# Mutational analysis of a nanobody designed against a Streptomyces NUMOD4 domain-containing protein

Target sequence: MTEQWRSVEGFPGYQVSDEGRVVGRRGRVLNPGVCPRGYTRVILMRDAKRYNRSIHRLVLRAFADAPQESGVVGAHLNGNPRDNRLANLKWVSQSENLSHRKEHGTELLGERNGRAKLTEDDVRTIRKLAAIGRTCASLADEYDVMRGTVNKVITRESWRHVA

Starting nanobody (VHH) sequence: QVQLQESGGGLVQAGGSLRLSCAASGTRSSIIWDGWYRQAPGKQREWVAGIFPGGVTSYADFVKGRFTISRDNAKNTVFLQMNSLKPEDTAVYYCNRLTPSNLNKKRPWGKGTQVTVSS

Here is the predicted structure of the unmutated complex.
């Protein structure tokens, strides 16, 4: 199969491949950083700001269907967090992700359960930024949540108790 | 392998325009990215503009809307339209192409095309 390339959503100067490579606006293949847990990340530039992004999520967002529900995460099917080929990646629920991690000997750090990725302060900030023109897509990417999750925050379908 | 040849440079007065061409030949392969760089005497080569297959373009800050990169896939040619030229745009201009076959390799530079902007 020939390696396929698609634009990174929200970062028009970057493309990501289904093999987990990222190319920037200057035509250089980005050298990913590896955190102590083995996940690979790249720094993307937009409007003179640095954005740290996990490669496996970039691949999934570019090549897989958008997640339909909040609480889904990107998972490595073989348990190797450095293997970012599309064939090794899937959007999964948090409970599926925990099962996969136990099976492959990896653990969640900075755990999420349902709405754990957002705090009440995050929700207030998202609503303020949306009111001044930030898109659901950009906010979802910044807070590492699904676009539908941001939309429900903005429409107050979720987090109704937060002003 | 892909071979690139720059052309279209020349001498022009400040405020003038030039259109640079980058003709690609040799083995056809998928294109990941095409771009233009430039190098003035005594300076490091610097990125000018880039284009991805979907038509998404990017420009260095110093371009400020004066240059436009484009691609003609039928002619396998990349263009740099340069308007409102300034003396500081004087340099040798190079094109470069990223393909699946050269992702992890140092990509050689061509001879380039000289652009000279007189005041």
């Amino acid at each position: 199969m020939t390696e396929q390339w698609r634009s990174v959503e929200g970062f028009p100067g970057y493309q990501v491949s289904d093999e987990g490579r990222v190319v920037g606006r200057r035509g250089r293949v980005l050298n990913p950083g590896v955190c102590p847990r083995g996940y690979t990340r790249v720094i993307l530039m937009r409007d003179a700001k640095r954005y740290n992004r996990s490669i496996h999520r970039l691949v999934l967002r570019a090549f897989a269907d958008a997640p339909q529900e909040s609480g889904v995460v990107g998972a490595h099917l073989n348990g190797n967090p450095r293997d970012n080929r599309l064939a090794n990646l899937k959007w999964v629920s948090q409970s599926e992700n925990l099962s996969h991690r136990k099976e492959h000997g990896t653990e969640l750090l900075g755990e999420r359960n349902g709405r754990a990725k957002l705090t009440e302060d995050d929700v207030r900030t998202i609503r303020k930024l949306a009111a001044i023109g930030r898109t659901c897509a950009s906010l979802a990417d910044e807070y590492d949540v699904m676009r539908g999750t941001v939309n429900k925050v903005i429409t107050r379908e979720s987090w109704r108790h937060v002003a | 392998q892909v071979q690139l040849q720059e052309s279209g440079g020349g001498l022009v007065q400040a405020g003038g325009s030039l259109r640079l061409s980058c003709a690609a030949s040799g083995t056809r392969s998928s294109i990941i990215w095409d771009g233009w760089y430039r190098q003035a005497p005594g300076k490091q080569r610097e990125w000018v503009a880039g284009i991805f297959p979907g038509g998404v373009t990017s420009y260095a800050d110093f371009v400020k809307g004066r240059f436009t990169i484009s691609r003609d896939n039928a002619k396998n040619t990349v263009f740099l339209q340069m308007n409102s030229l300034k003396p500081e745009d004087t340099a040798v201009y190079y094109c470069n192409r990223l393909t699946p076959s050269n992702l992890n390799k140092k990509r050689p530079w061509g001879k380039g095309t000289q652009v000279t902007v007189s005041s």

The site on the NUMOD4 domain-containing protein comprised strand residues, including W5, Q15, R21 and V23, and neighboring loops containing G13, R25, R26, G27 and V29. The starting nanobody met it with all three complementarity-determining regions (CDRs) and with framework residues Y37 and W47. Nanobody positions are numbered sequentially, without an antibody numbering scheme.

Every structure and binding outcome described here was predicted computationally, and none was measured. Each variant was compared with its parent sequence, the best design available at that point.

## 1. Y59N

Nanobody Y59, in CDR2, only grazed target R25. Replacing it with asparagine left computed binding essentially unchanged, and the mutation was not kept. N59 made the same marginal contact, suggesting that the aromatic ring had contributed little to the interface.

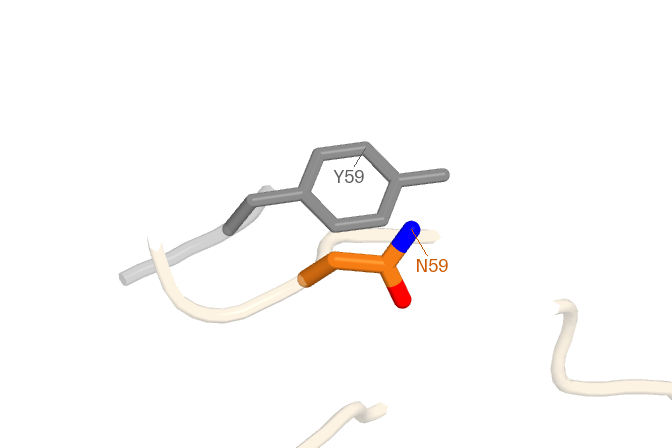
Close-up of Y59N, with no target residue near enough to draw; in all close-ups, old side chains are gray, new ones orange and target residues blue. Each close-up shows one of several predicted models, with close polar atoms joined by dashes; the discussion ignores those that don't recur across predictions.

## 2. W33R + L98H

In CDR1, W33 lay against target R25, R26 and G27 and hydrogen-bonded to the R25 backbone, while L98 in CDR3 touched target V23. The double mutation produced a large predicted loss and was discarded. No reliable binding mode emerged. R33 may have been repelled by the target arginines, and H98 may have been too polar for the valine, but their effects could not be separated.

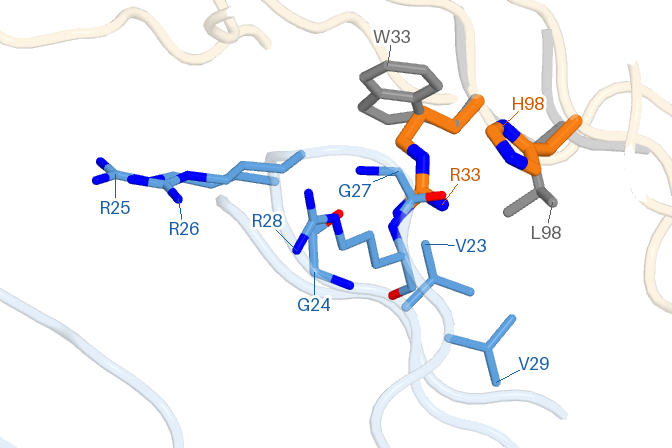
W33R + L98H overlaid on the parent pose, with target residues V23 through V29.

## 3. S58N

The small CDR2 residue S58 rested against target R25. With asparagine here, computed binding went up, and the variant became the parent sequence. N58 contacted the same arginine and showed no new hydrogen bond. Its larger polar side chain may have fitted R25 more closely, although the contacts alone did not explain the gain.

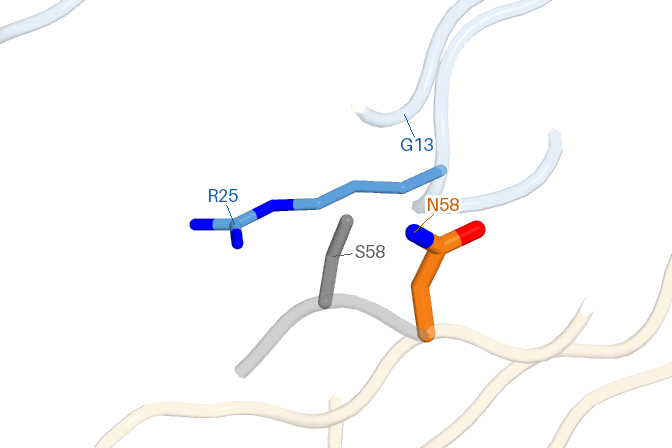
S58N shown with target G13 and R25.

## 4. L98E

In the new parent sequence, nanobody L98 contacted target V23 and V29. Glutamate at this position was computed to be highly unfavorable and was rejected. The nanobody could no longer be placed with confidence. Although the site was rich in arginine, this position faced two valines, where a carboxylate would probably lose water without finding a compensating partner.

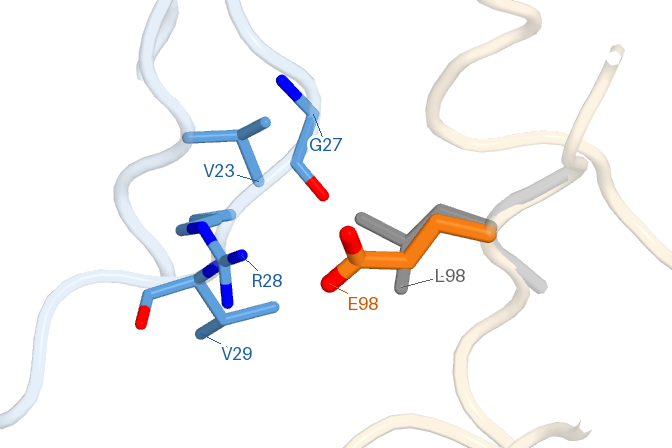
L98E overlaid on the parent pose, beside target V23, G27, R28 and V29.

## 5. F52N + N104Y

The CDR2 ring of F52 sat against target Q15, V23 and R25, whereas N104 in CDR3 had no persistent target contact. This variant ranked far worse and was dropped. Its binding geometry was uncertain. Removal of a well-packed aromatic ring was the more plausible cause, though a contribution from N104Y could not be excluded.

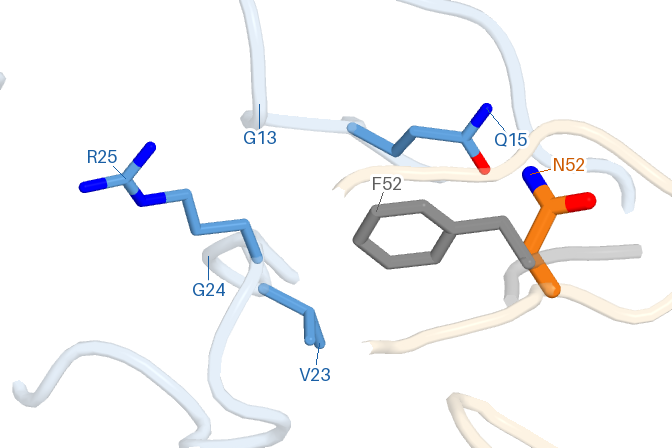
F52N overlaid on the parent pose, with target G13, Q15, V23, G24 and R25.

## 6. I32Y + F52Y

Tyrosine replaced both I32, a CDR1 residue lying against target W5, and F52, which touched target Q15, V23 and R25. Computed binding fell sharply, and the parent sequence was retained. The prediction gave no dependable complex. Both mutations added bulk and a hydroxyl group at hydrophobic contacts, so either could have disturbed the fit.

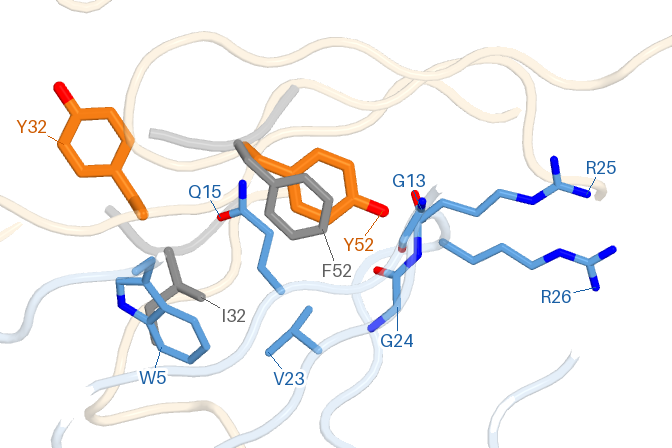
I32Y + F52Y overlaid on the parent pose, with target residues including W5, Q15, V23 and R25.

## 7. W33Y

Nanobody W33, which spanned target R25 to G27 and hydrogen-bonded to the R25 backbone, was changed to tyrosine. The variant was expected to be a weaker binder and was not adopted. Y33 nevertheless preserved the hydrogen bond and touched the same residues. The broader indole of tryptophan probably covered this loop more fully than a single ring could.

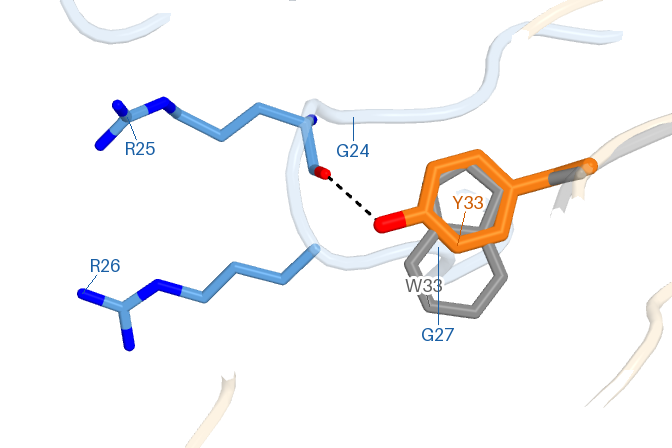
W33Y next to target G24, R25, R26 and G27.

## 8. I32F

Phenylalanine was substituted for nanobody I32, the partner of target W5. A large predicted loss followed, and the mutation was set aside. No well-defined pose remained. Because phenylalanine is also hydrophobic, size or shape was the likely problem: the space beside W5 appeared to suit a compact branched side chain better than a ring.

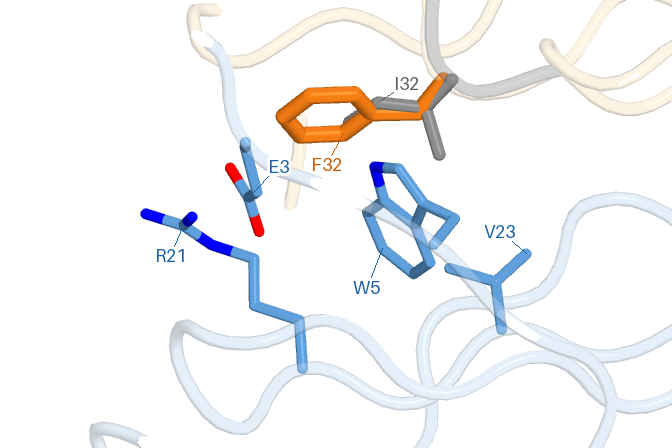
I32F with target E3, W5, R21 and V23.

## 9. I32V + L103I

Two conservative mutations were combined, at I32, next to target W5, and at CDR3 residue L103, which touched target R21 and V29. The variant ranked worse and was not carried forward. V32 still met W5, I103 reached W5 as well as R21 and V29, and nanobody F52 picked up target G13. These added contacts did not account for the loss, which may have reflected looser packing by the shorter valine, the altered branching at 103, or both.

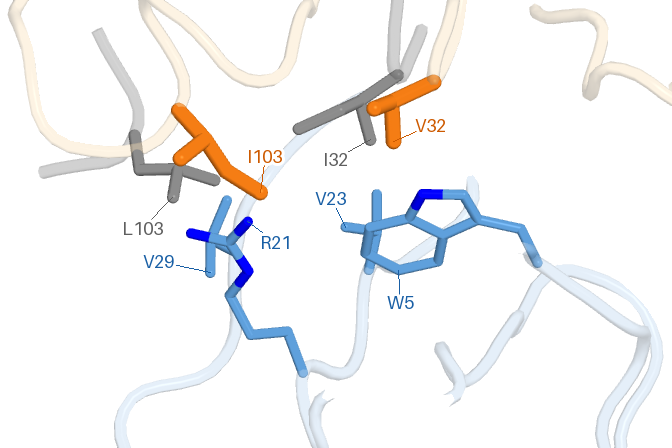
I32V + L103I with target W5, R21, V23 and V29.

## 10. F52Y

This variant added only a hydroxyl group to nanobody F52, the ring contacting target Q15, V23 and R25. It was computed to be strongly unfavorable and was rejected. The complex was no longer confidently predicted, perhaps because the hydroxyl lacked room or a hydrogen-bonding partner. F52Y alone could therefore have accounted for the result of variant 6.

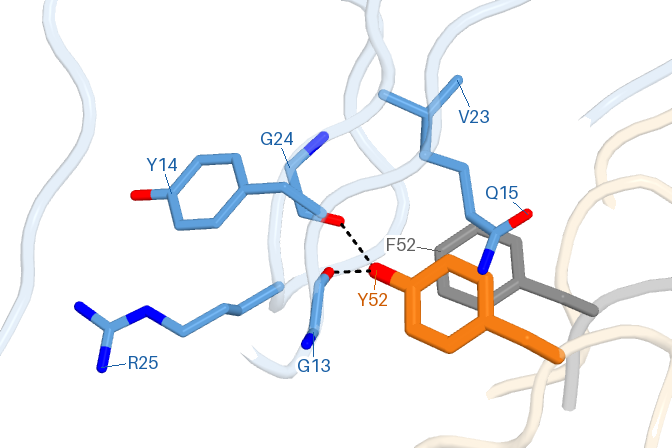
F52Y among target G13, Y14, Q15, V23, G24 and R25.

## 11. G50H

Nanobody G50, in CDR2, made only glancing contact with target R25. Introducing histidine lowered computed binding greatly, so glycine was kept. The variant had no convincing docked arrangement. The lack of a side chain at 50 may have left space for the target loop, or for the neighboring nanobody aromatics that held it.

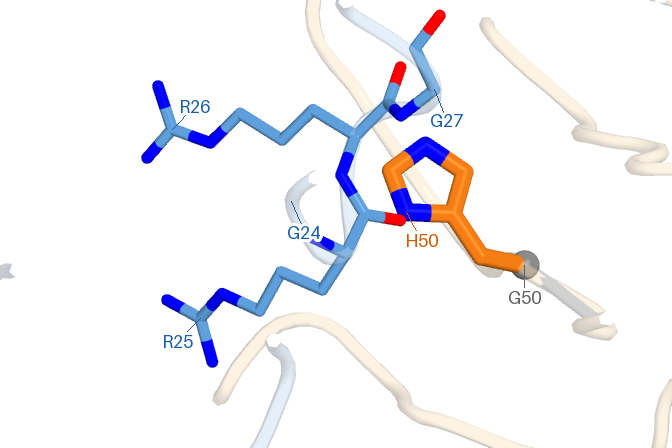
G50H overlaid on the parent pose, near target G24, R25, R26 and G27.

## 12. F52W + L103I

Tryptophan replaced F52, which faced target Q15, V23 and R25, and isoleucine replaced L103, which faced target R21 and V29. The combination was expected to be a much weaker binder and was discarded. Its position on the target was unresolved. Since variant 9 had kept a defined interface with L103I, the bulky indole at 52 was the likelier cause, although it was not tested alone.

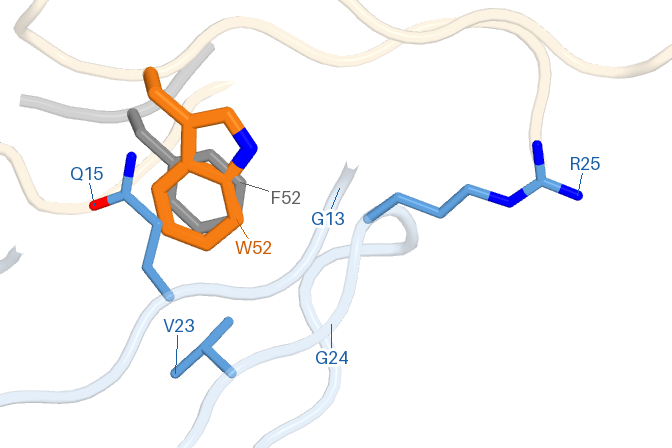
F52W with target G13, Q15, V23, G24 and R25.

## 13. G50K

Nanobody G50, at the fringe of target R25, was changed to the long, flexible lysine. The result was a large predicted loss, leaving the parent sequence in place. A credible pose was again absent. Positive charge near the target arginines may have contributed, but crowding offered a common explanation for both histidine and lysine.

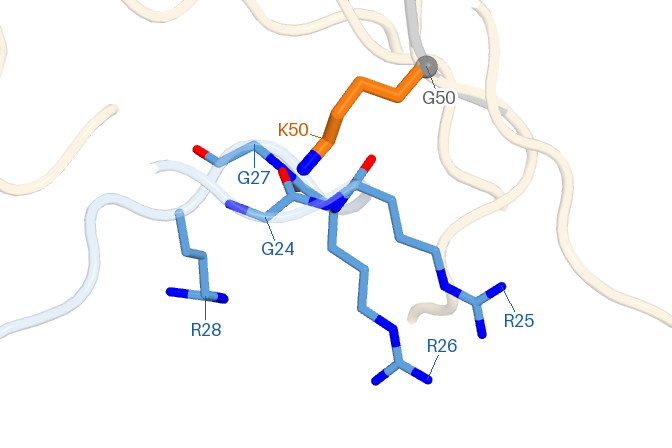
G50K overlaid on the parent pose, near target residues G24 through R28.

## 14. R107A

R107, in CDR3, formed a hydrogen bond with the backbone of target G27. Computed binding went down when it was shortened to alanine, and the mutation was not retained. A107 made no lasting contact with the target. The loss of the hydrogen bond was the likely reason, suggesting that a long donor was useful here even on a positively charged site.

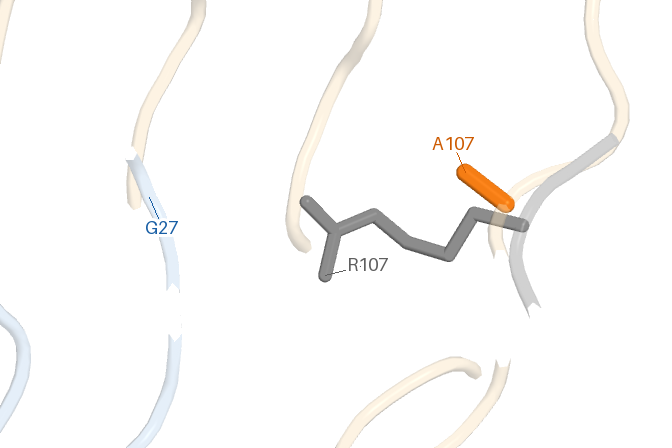
R107A with target G27.

## 15. I32Y + L103I

Tyrosine at nanobody I32, beside target W5, was paired with isoleucine at L103, beside target R21 and V29. This variant ranked far below the parent sequence and was dropped. No trustworthy binding mode was found. The outcome resembled that of I32F and was more severe than that of I32V + L103I, which pointed to the aromatic ring at 32 without isolating it.

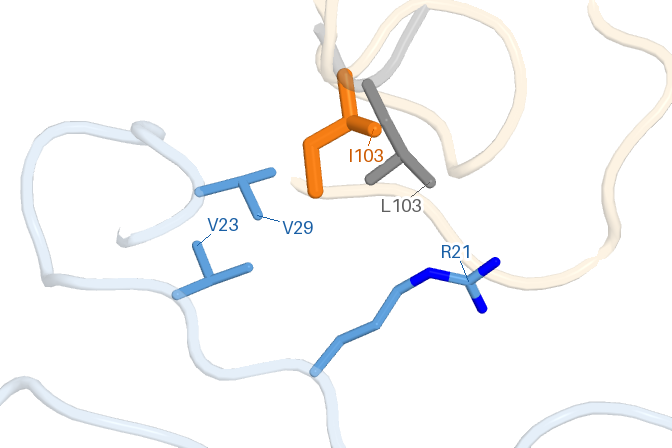
L103I overlaid on the parent pose, with target R21, V23 and V29.

## 16. P100G

P100 lay in CDR3 and had no consistent contact with the target. Its replacement by glycine gave a predicted gain, and this variant became the parent sequence. G100 did not engage the target either, but nanobody F52 gained contact with target G13, while L103 lost contact with target V29. The effect was probably indirect: exchanging a rigid proline for glycine may have let the loop, and with it the nanobody, settle differently.

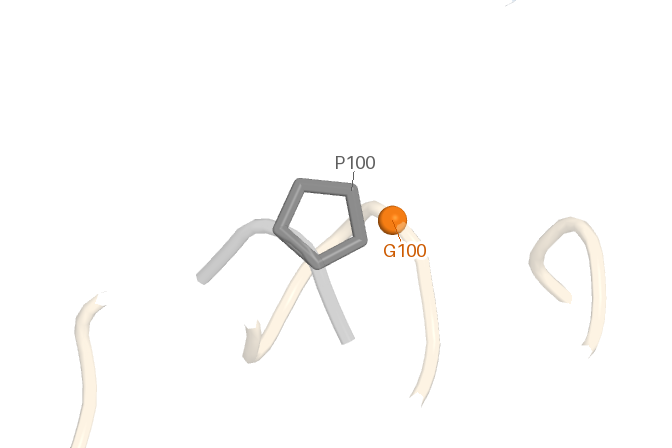
Close-up of P100G, with no target residue near enough to draw.

## 17. P53A + G54D

Two adjacent CDR2 residues were mutated: P53, which brushed target Q15, and G54, which had no regular target contact. The pair was computed to be favorable and was adopted. A53 made no stable contact, D54 hydrogen-bonded to Q15, and nanobody F52 additionally touched target Y14. The aspartate's new bond was a plausible source of the gain, and removing the proline may have helped position it, but neither mutation was tested separately.

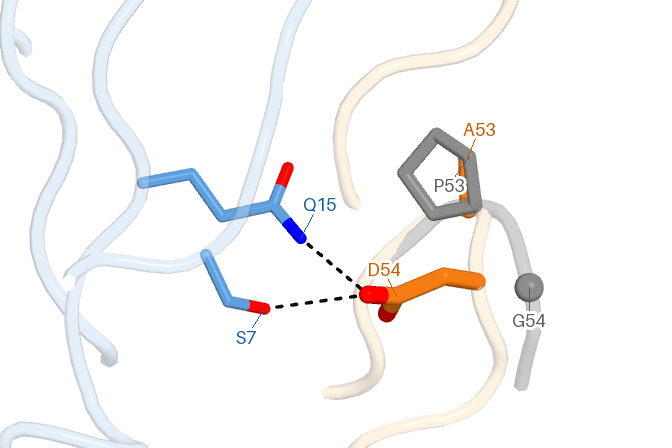
P53A + G54D with target S7 and Q15.

## Final design and requirements of the site

The best design carried P53A + G54D + S58N + P100G. It had a confidently predicted interface and was expected to be a much stronger binder than the starting nanobody.

Final sequence: QVQLQESGGGLVQAGGSLRLSCAASGTRSSIIWDGWYRQAPGKQREWVAGIFADGVTNYADFVKGRFTISRDNAKNTVFLQMNSLKPEDTAVYYCNRLTGSNLNKKRPWGKGTQVTVSS

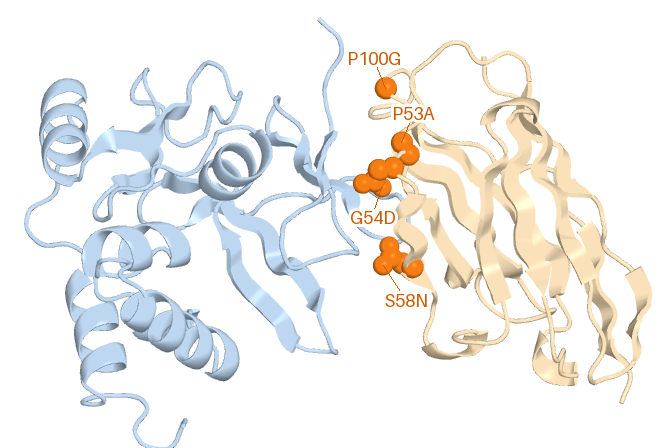
The final complex, with the target in pale blue, the nanobody in pale orange and side chains that differ from the start as orange spheres.

The predictions favored a binder that held the target's R25–G27 loop through aromatic packing and hydrogen bonds to its backbone. Nanobody W33 and W47 bonded to the R25 backbone, Y37 to that of R26, and R107 to that of G27, although Y37 and W47 were never varied. Tryptophan was preferred to tyrosine at 33, arginine to alanine at 107, and asparagine to serine at 58, beside target R25.

Elsewhere, the predictions favored closely fitted hydrophobic side chains: I32 against target W5, L98 against V23, and F52 against G13, Y14 and Q15. L103, against target W5 and R21, was also retained, though it was never mutated alone. At the margins, glycine was favored at 100, as was the A53 and D54 pair, which supplied a hydrogen-bond acceptor for target Q15.

The changes to avoid, according to the predictions, were aromatic rings at 32, large side chains at 50, a negative charge at 98, and replacement of F52, where even an added hydroxyl caused a large computed loss.